The binder covered a helical surface of the flagellar protein FlgN from Limisphaerales, where charged and polar side chains surround a small hydrophobic patch. It was a nanobody of 118 residues, numbered here sequentially along the chain rather than by an antibody scheme. All structures and binding effects described here were predicted, and none was measured.

Target sequence: MMEAVVQNLQEHRQLCRELLAAFETEAGGLQNGDVEALARADAVRRQLLPRLEEVTRHLREQRQAWEKKPEERRLMSPELRALLEETQGLVLRLLTLDRENQQARLRLGLVPPQHWPTPPPVSGQGYVSELYRRHQVA

Starting nanobody: QVQLVQSGGGLVQAGGSLRLSCAASVRLFSIALIGWYRQAPGKQRELVADITSSGITIYADSGKGRFTISRDNAKNTVYLQMNRLKPEDTAVYYCHAVRWEGSSNGAWGQGTQVTVSS

Computed backbone of the complex, before any changes:
């Protein structure tokens, strides 16, 4: 039980870190006109966001199971608690940067290709925000 | 500072194969993304393939099904295997790496010419 949760959290963290690296170079590219960084970020979103969505769904299911078994929550190790806190920080940073980059693209008249698996956000919000909204529930 | 040294490339007949190599001066686990772009004469540089630190592969449509990216962590090297090459694949191929933390850590390889004759 706990090993599967830790493994899923570690995968989620790794995906967030990889997405964040691409989005940081995208932000620099938006400032400097480096179209290669934008193209890479588009490709990374296309490939990694579906995987992030899958892992997020598994984690939500595991959290719902934990809420039904309070005794297992009391056994949370310091290592698991630290991983959860790190993951929350990464998600916040990822959401912020994705939104800022999407807003910068809109100001510059740049849109992603229409063959993306997810349509571009209409409200100027980022793709990551849309992913968590679709799967966000208590 | 990451240095990327490319090898491979050259002239090949249509239908042939080439393997490109990109060796990094740092351990690959310190690199978040590494892969290849290409630039044909008169065209913009375009992504060909990419691989993440965890091994997730990304392919552009132009080479999907024909090109395979892989990594060898022991040799700090990433490979692009290109099969069933077409004249349209003629370009200068560039390796590019992005490290963790910040856009200033990106690095380009020196480029290698791939020429596919009909």
């Amino acid at each position: 039980m706990m090993e599967a949760v830790v493994q899923n959290l570690q995968e989620h963290r790794q995906l967030c870190r990889e997405l964040l690296a691409a989005f940081e170079t995208e932000a620099g590219g938006l400032q400097n006109g480096d179209v290669e960084a934008l193209a890479r970020a588009d490709a990374v979103r296309r490939q990694l966001l579906p995987r992030l969505e899958e892992v997020t769904r598994h984690l939500r299911e595991q959290r719902q199971a934990w809420e039904k078994k309070p005794e297992e929550r009391r056994l949370m190790s310091p290592e698991l608690r630290a991983l959860l806190e790190e993951t929350q920080g990464l998600v916040l940073r990822l959401l912020t940067l994705d939104r800022e980059n999407q807003q910068a693209r809109l100001r510059l008249g740049l849109v992603p290709p229409q063959h993306w698996p997810t349509p571009p956000p209409v409200s100027g919000q980022g793709y990551v925000s849309e992913l968590y909204r679709r799967h966000q529930v208590a | 500072q990451v240095q990327l040294v490319q090898s491979g490339g050259g002239l090949v007949q249509a239908g042939g194969s080439l393997r490109l190599s990109c060796a990094a001066s740092v351990r690959l686990f310190s690199i978040a993304l590494i892969g290849w772009y290409r630039q044909a004469p008169g065209k913009q540089r375009e992504l060909v393939a990419d691989i993440t630190s965890s091994g997730i592969t990304i392919y552009a449509d132009s080479g999907k099904g024909r090109f395979t990216i892989s990594r060898d962590n022991a040799k700090n090297t990433v490979y692009l295997q290109m099969n069933r090459l077409k004249p349209e694949d003629t370009a200068v191929y560039y390796c590019h790496a992005v490290r963790w933390e910040g856009s200033s850590n990106g690095a380009w390889g020196q480029g290698t010419q791939v020429t596919v004759s009909s």

In the starting model, the nanobody's CDR2 loop formed hydrogen bonds with target Q14 and E18 and lay across target A43, V44, Q47 and L48. Target R40 sat among residues from the CDRs and the framework, while CDR3 reached target R17, E18 and E24. Each mutant was built on the working design, the best so far, and compared with it. Mutations always refer to the nanobody.

The first mutant, I56T, changed a CDR2 isoleucine that rested against target L48. It was predicted to diminish binding sharply. Threonine still reached L48, but nearby binder S53 lost its backbone hydrogen bond to target E18. A smaller, more polar side chain probably covered the leucine less well and let the loop shift.

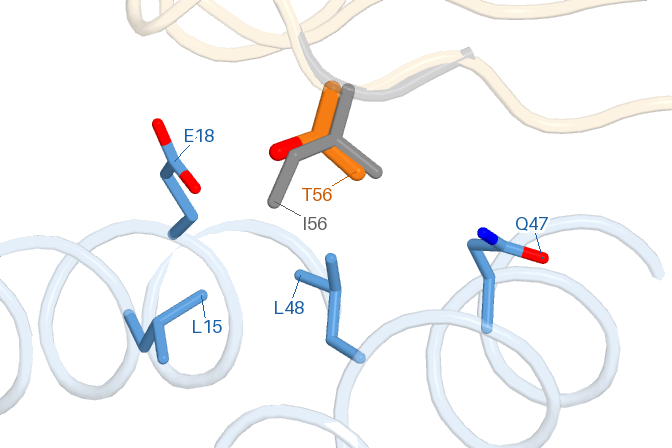
I56T is shown near target L15, E18, Q47 and L48, with the old side chain gray, the new one orange and target residues blue. Throughout, dashed lines are the polar contacts of just the one model drawn; the text follows the consensus of the predictions, so the two can differ.

D50E+E101H altered the CDR2 aspartate that formed a salt bridge with target R40 and a CDR3 glutamate that grazed target E24. Predicted binding was greatly diminished, and the mutant could not be placed reliably on the target. Glutamate keeps the charge, but its extra length may have spoiled the salt bridge geometry; the histidine could also have contributed.

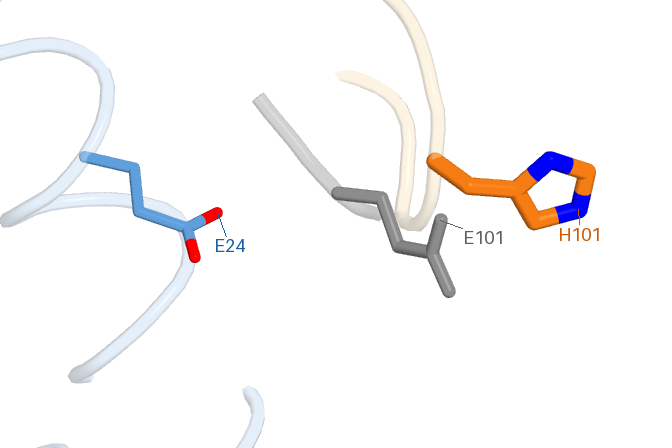
E101H is overlaid on the working design's pose beside target E24.

In L33R+S54R, arginines replaced a CDR1 leucine touching target A22, R40 and V44 and a CDR2 serine that met target Q14 and hydrogen-bonded to E18. The pair was predicted to diminish binding severely, leaving no trustworthy model of the complex. Arginine at 33 would bring positive charge close to R40, and at 54 it might crowd a compact turn.

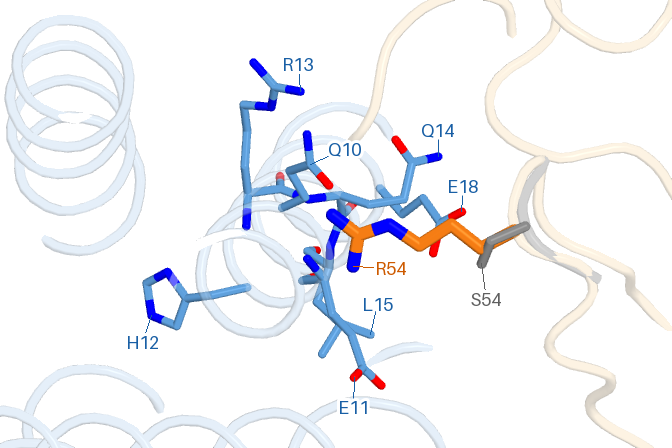
S54R is overlaid on the working design's pose near target Q14, L15 and E18.

T52Y replaced a CDR2 threonine that hydrogen-bonded to target E18 and also touched L48. Modelled binding diminished steeply, and the nanobody's position became uncertain. Tyrosine has a hydroxyl too, but carries it at the far end of a ring that probably did not fit between the two target residues.

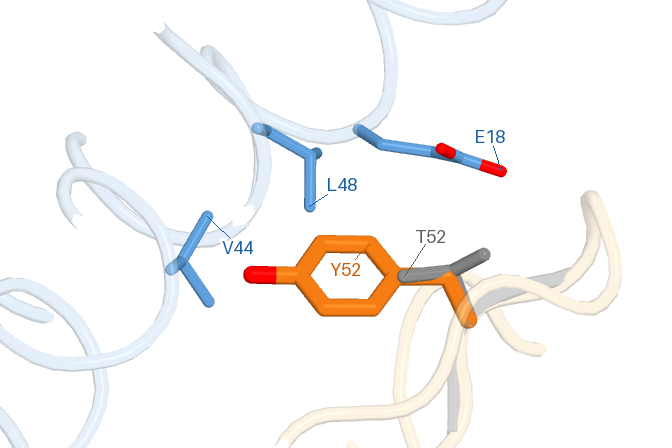
T52Y is overlaid on the working design's pose among target E18, V44 and L48.

I58L+H96Y changed the CDR2 isoleucine lying over target A43, V44 and Q47, along with the CDR3 histidine hydrogen-bonded to target R40. Together they were predicted to diminish binding heavily. No dependable arrangement emerged, so leucine's different branching and tyrosine's greater bulk both remained possible causes.

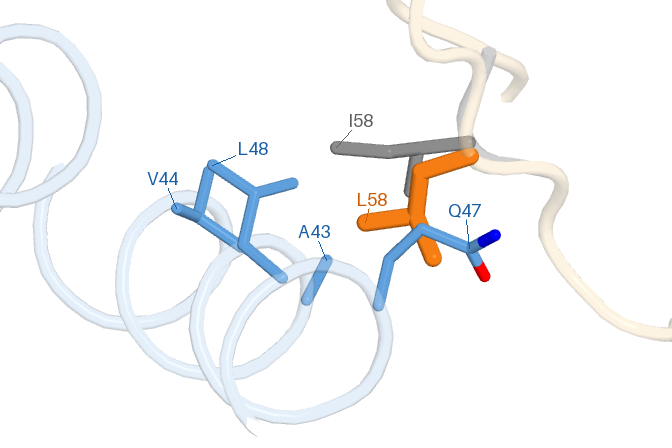
I58L is overlaid on the working design's pose against target A43, V44, Q47 and L48.

S54D+I56Q returned to two CDR2 residues, the serine bonded to target E18 and the isoleucine against target L48. The prediction was for greatly diminished binding, with no well-defined complex. Aspartate would face the like charge of E18, and glutamine would set a polar group against L48, so either could have been responsible.

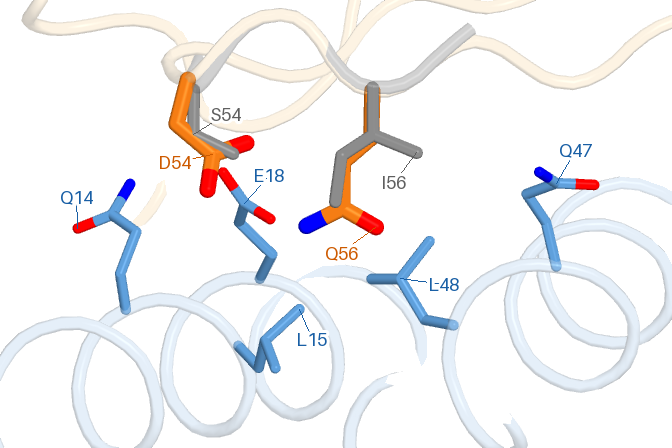
S54D and I56Q are overlaid on the working design's pose near target Q14, E18 and L48.

S53R+G102S involved a CDR2 serine that hydrogen-bonded to target Q14 and, through its backbone, to E18, plus a CDR3 glycine whose backbone bonded to target E24. This mutant was predicted to diminish binding by a wide margin, and its placement was unreliable. One possibility is that arginine was too long to replace the serine's bond and was repelled by target R17, though its effect was not isolated.

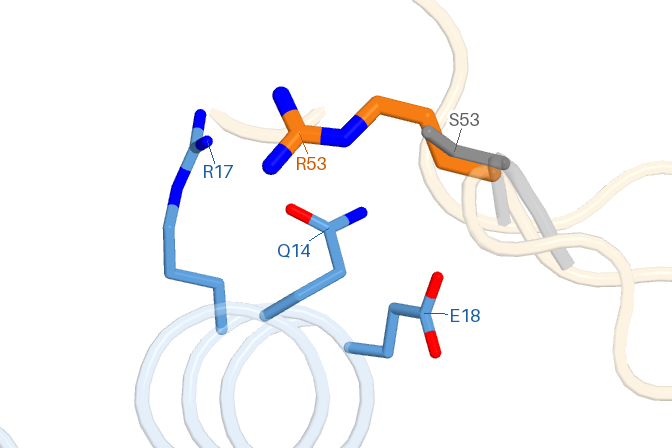
S53R is overlaid on the working design's pose beside target Q14, R17 and E18.

D50N+T57M exchanged the aspartate paired with target R40 and a CDR2 threonine in marginal contact with target Q47. Computed binding diminished drastically, without a credible bound structure. Asparagine keeps roughly the shape of aspartate but lacks its charge. Together with D50E, this suggested that both charge and length mattered, although each came with a second mutation.

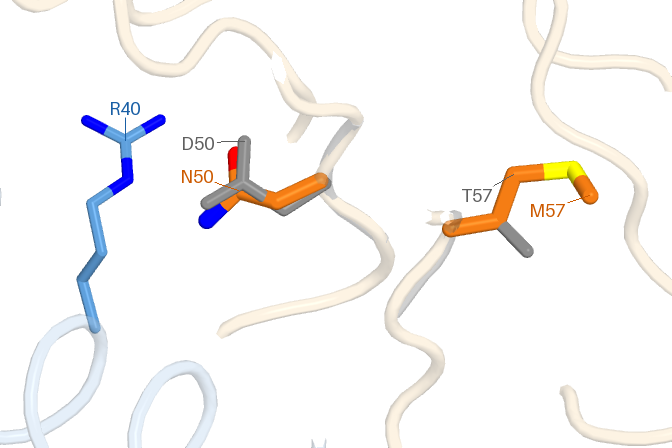
D50N and T57M are overlaid on the working design's pose, with target R40 drawn.

L33F+G35D enlarged two CDR1 residues, the leucine among target A22, R40 and V44 and a glycine that just reached R40. They were predicted to diminish binding strongly, and the model did not settle on a reliable complex. An acid near R40 may look attractive, but this glycine might have left no room for one, especially beside a bulkier residue at 33.

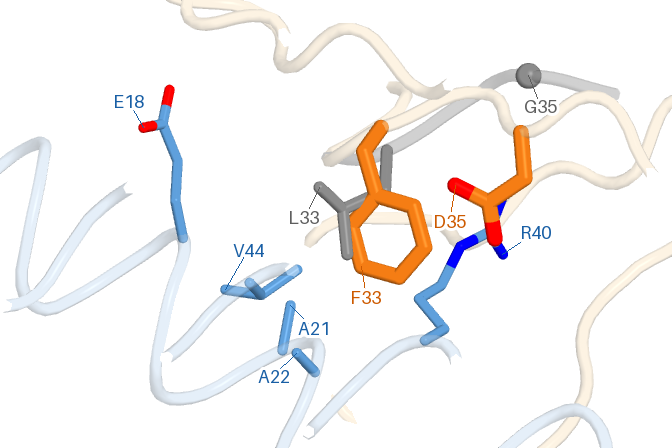
L33F and G35D are overlaid on the working design's pose near target A21, A22, R40 and V44.

S54K+W100E changed the serine bonded to target E18 and the CDR3 tryptophan lying against target R17 and E18. Again the model predicted greatly diminished binding and left the nanobody's position in doubt. Lysine could in principle pair with E18, and glutamate with R17, but those opportunities apparently did not make up for losing a short hydrogen-bond donor and a broad ring.

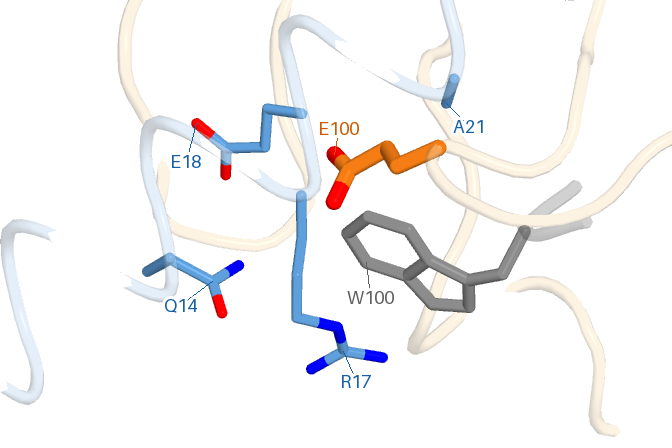
W100E is overlaid on the working design's pose near target Q14, R17, E18 and A21.

W100F put a smaller aromatic ring in place of that tryptophan against target R17 and E18. It was predicted to boost binding and became the working design. Phenylalanine kept both contacts, while binder Y37 lost its hydrogen bond to the backbone of target E36 and binder S54 stopped resting against Q14. The smaller ring may have fitted better over the aliphatic stems of R17 and E18, but the contacts alone did not explain the gain.

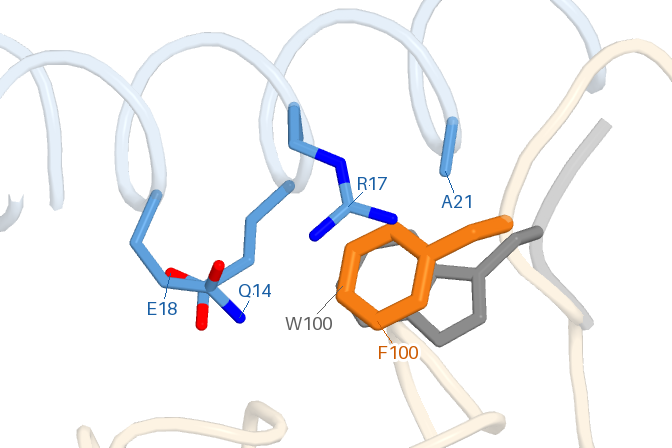
W100F is shown beside target Q14, R17, E18 and A21.

With F100 in place, L33F was tried alone, replacing the leucine that touched target A22, R40 and V44. Predicted binding diminished. The ring kept those neighbors and added target A21, but binder T52 lost contact with target L48. The extra bulk probably nudged CDR2 away, a reminder that a new contact can carry a cost elsewhere.

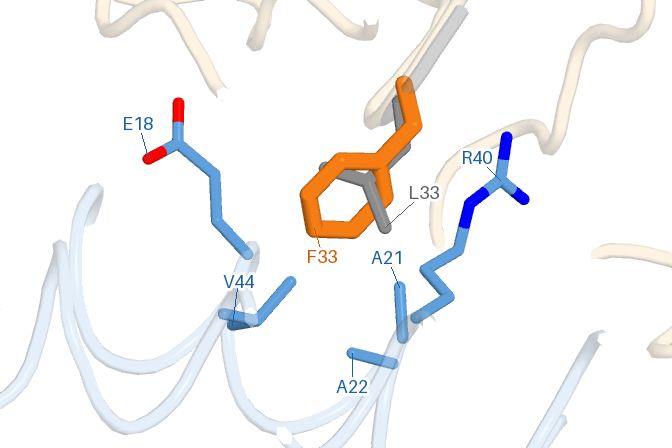
L33F is shown among target E18, A21, A22, R40 and V44.

T52L+I58V altered the threonine bonded to target E18 and the isoleucine over target A43, V44 and Q47. This combination was predicted to diminish binding. Leucine touched E18 and L48 but could not form the hydrogen bond, and both V58 and binder L33 lost touch with target V44. Binder D50 made additional contact with R40, which apparently did not offset the missing bond and looser hydrophobic fit.

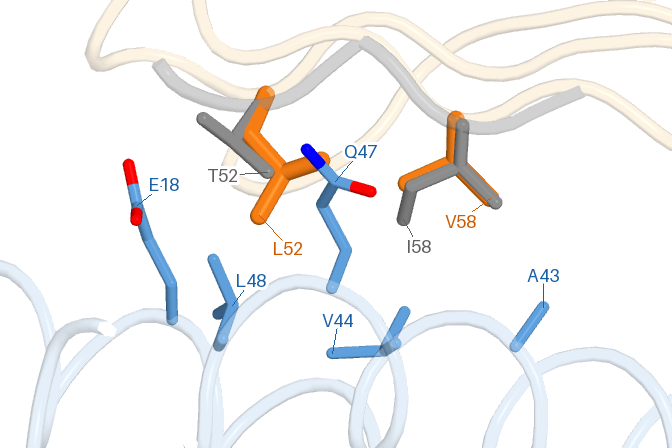
T52L and I58V are shown with target E18, A43, V44, Q47 and L48.

T57H+V98E changed the threonine skimming target Q47 and a CDR3 valine that, in the working design, lay against target A21. A large drop in binding was predicted. Histidine remained a marginal contact, while glutamate kept A21 and gained a hydrogen bond to target T25. The contacts did not account for the loss, although partly burying a charge may have cost more than the bond returned.

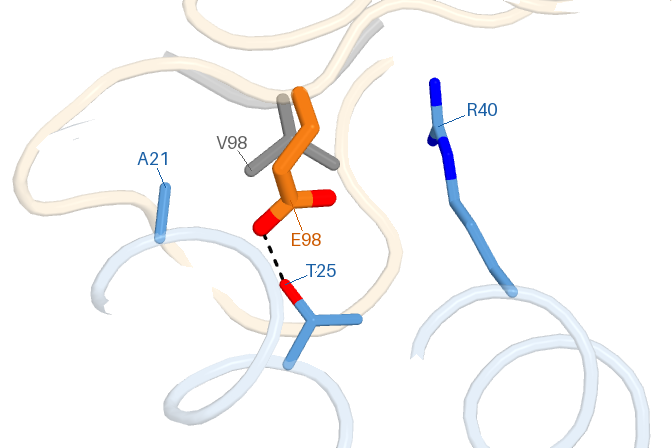
V98E is shown near target A21, T25 and R40.

G35A+F100L added a methyl group to the glycine at the edge of target R40 and removed the aromatic ring against target R17 and E18. The pair was predicted to diminish binding substantially, and no convincing complex was found. Position 35 may have had no spare room, or position 100 may have needed a flat ring; both ideas fitted the earlier mutants.

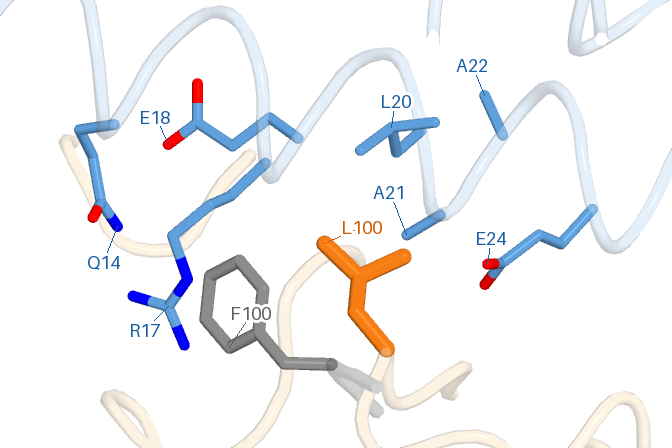
F100L is overlaid on the working design's pose near target R17, E18 and A21.

I58N placed a polar amide where isoleucine had covered target A43, V44 and Q47. This single mutation was predicted to diminish binding sharply and left the bound arrangement unresolved. Asparagine was probably a poor partner for the nonpolar A43 and V44. Since the mutants carrying leucine or valine here had also fallen behind, isoleucine's shape may have mattered as well.

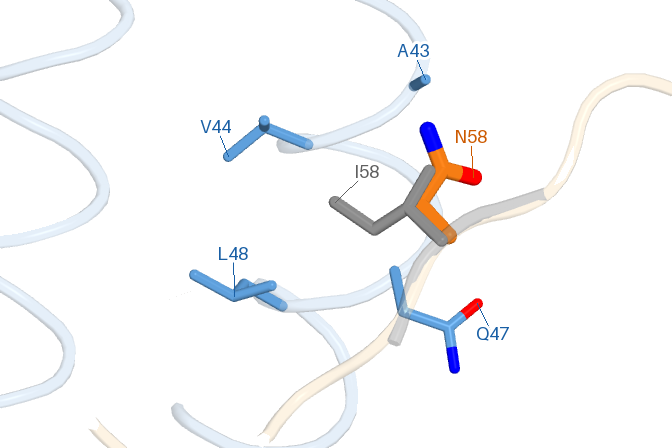
I58N is overlaid on the working design's pose against target A43, V44, Q47 and L48.

G102D added an acidic side chain to the CDR3 glycine, which by then only brushed target E24. Predicted binding was essentially unchanged, and the mutation was not kept. Aspartate made similarly faint contact, suggesting that it was exposed enough to avoid repulsion from E24.

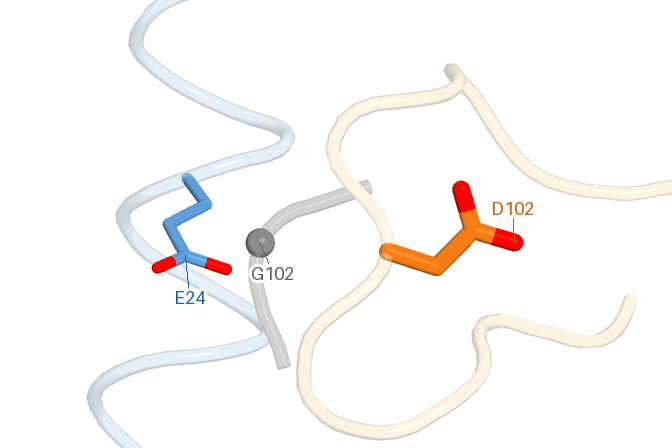
G102D is shown beside target E24.

F29S+S103P replaced a CDR1 phenylalanine with no persistent target contact and a CDR3 serine that lightly touched target E24 and T25. The pair was predicted to boost binding and was carried forward. Neither new residue held a stable contact, but neighboring binder S104 now rested against E24 and formed a backbone hydrogen bond to T25. Proline restricts the backbone and may have steered the loop into place, though a contribution from F29S could not be excluded.

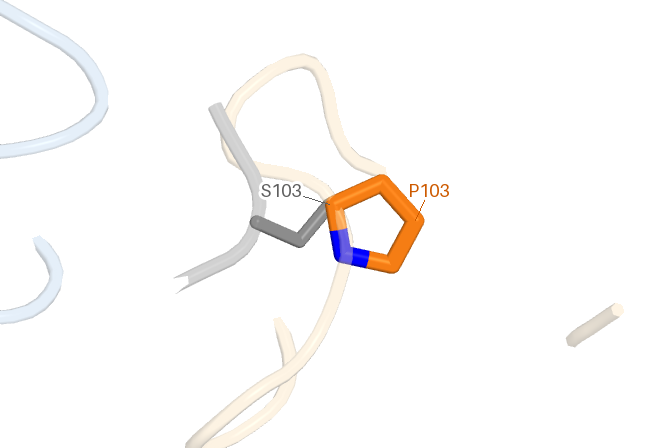
S103P is shown with no target residue close enough to be drawn.

The best design overall was therefore F29S+W100F+S103P. It was predicted to bind far better than the starting nanobody, and its interface was modelled with confidence.

Final nanobody: QVQLVQSGGGLVQAGGSLRLSCAASVRLSSIALIGWYRQAPGKQRELVADITSSGITIYADSGKGRFTISRDNAKNTVYLQMNRLKPEDTAVYYCHAVRFEGPSNGAWGQGTQVTVSS

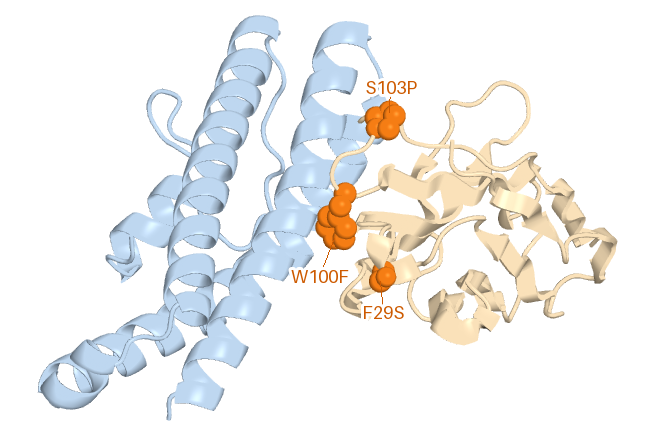
The final complex is shown with the target pale blue, the binder pale orange and side chains that differ from the start as orange spheres.

Against this target, the predictions favored preserving the central contacts. Target E18 was best served by the small hydroxyl side chains of binder T52, S53 and S54, with S53 also bonding to target Q14. Target R40 was matched by a short acid at binder D50 and hydrogen bonds from binder H96 and Y37, while framework Y37 and R45 lay against target E36. The nonpolar surface around target A22, A43, V44 and L48 favored aliphatic side chains of the right size, namely binder L33, I56 and I58. In CDR3, the models preferred phenylalanine at 100 over target R17 and E18, and a loop shape that brought binder S104 to target E24 and T25.

The predictions argued against polar residues at binder 56 or 58 and against bulky rings at 33 or 52. With less certainty, because the mutations came in pairs, they also discouraged altering D50 or H96, filling the space at G35, and adding charges at 33, 53, 54, 98 or 100. The predicted gains came from a modest change of ring size and from changes outside the central contacts.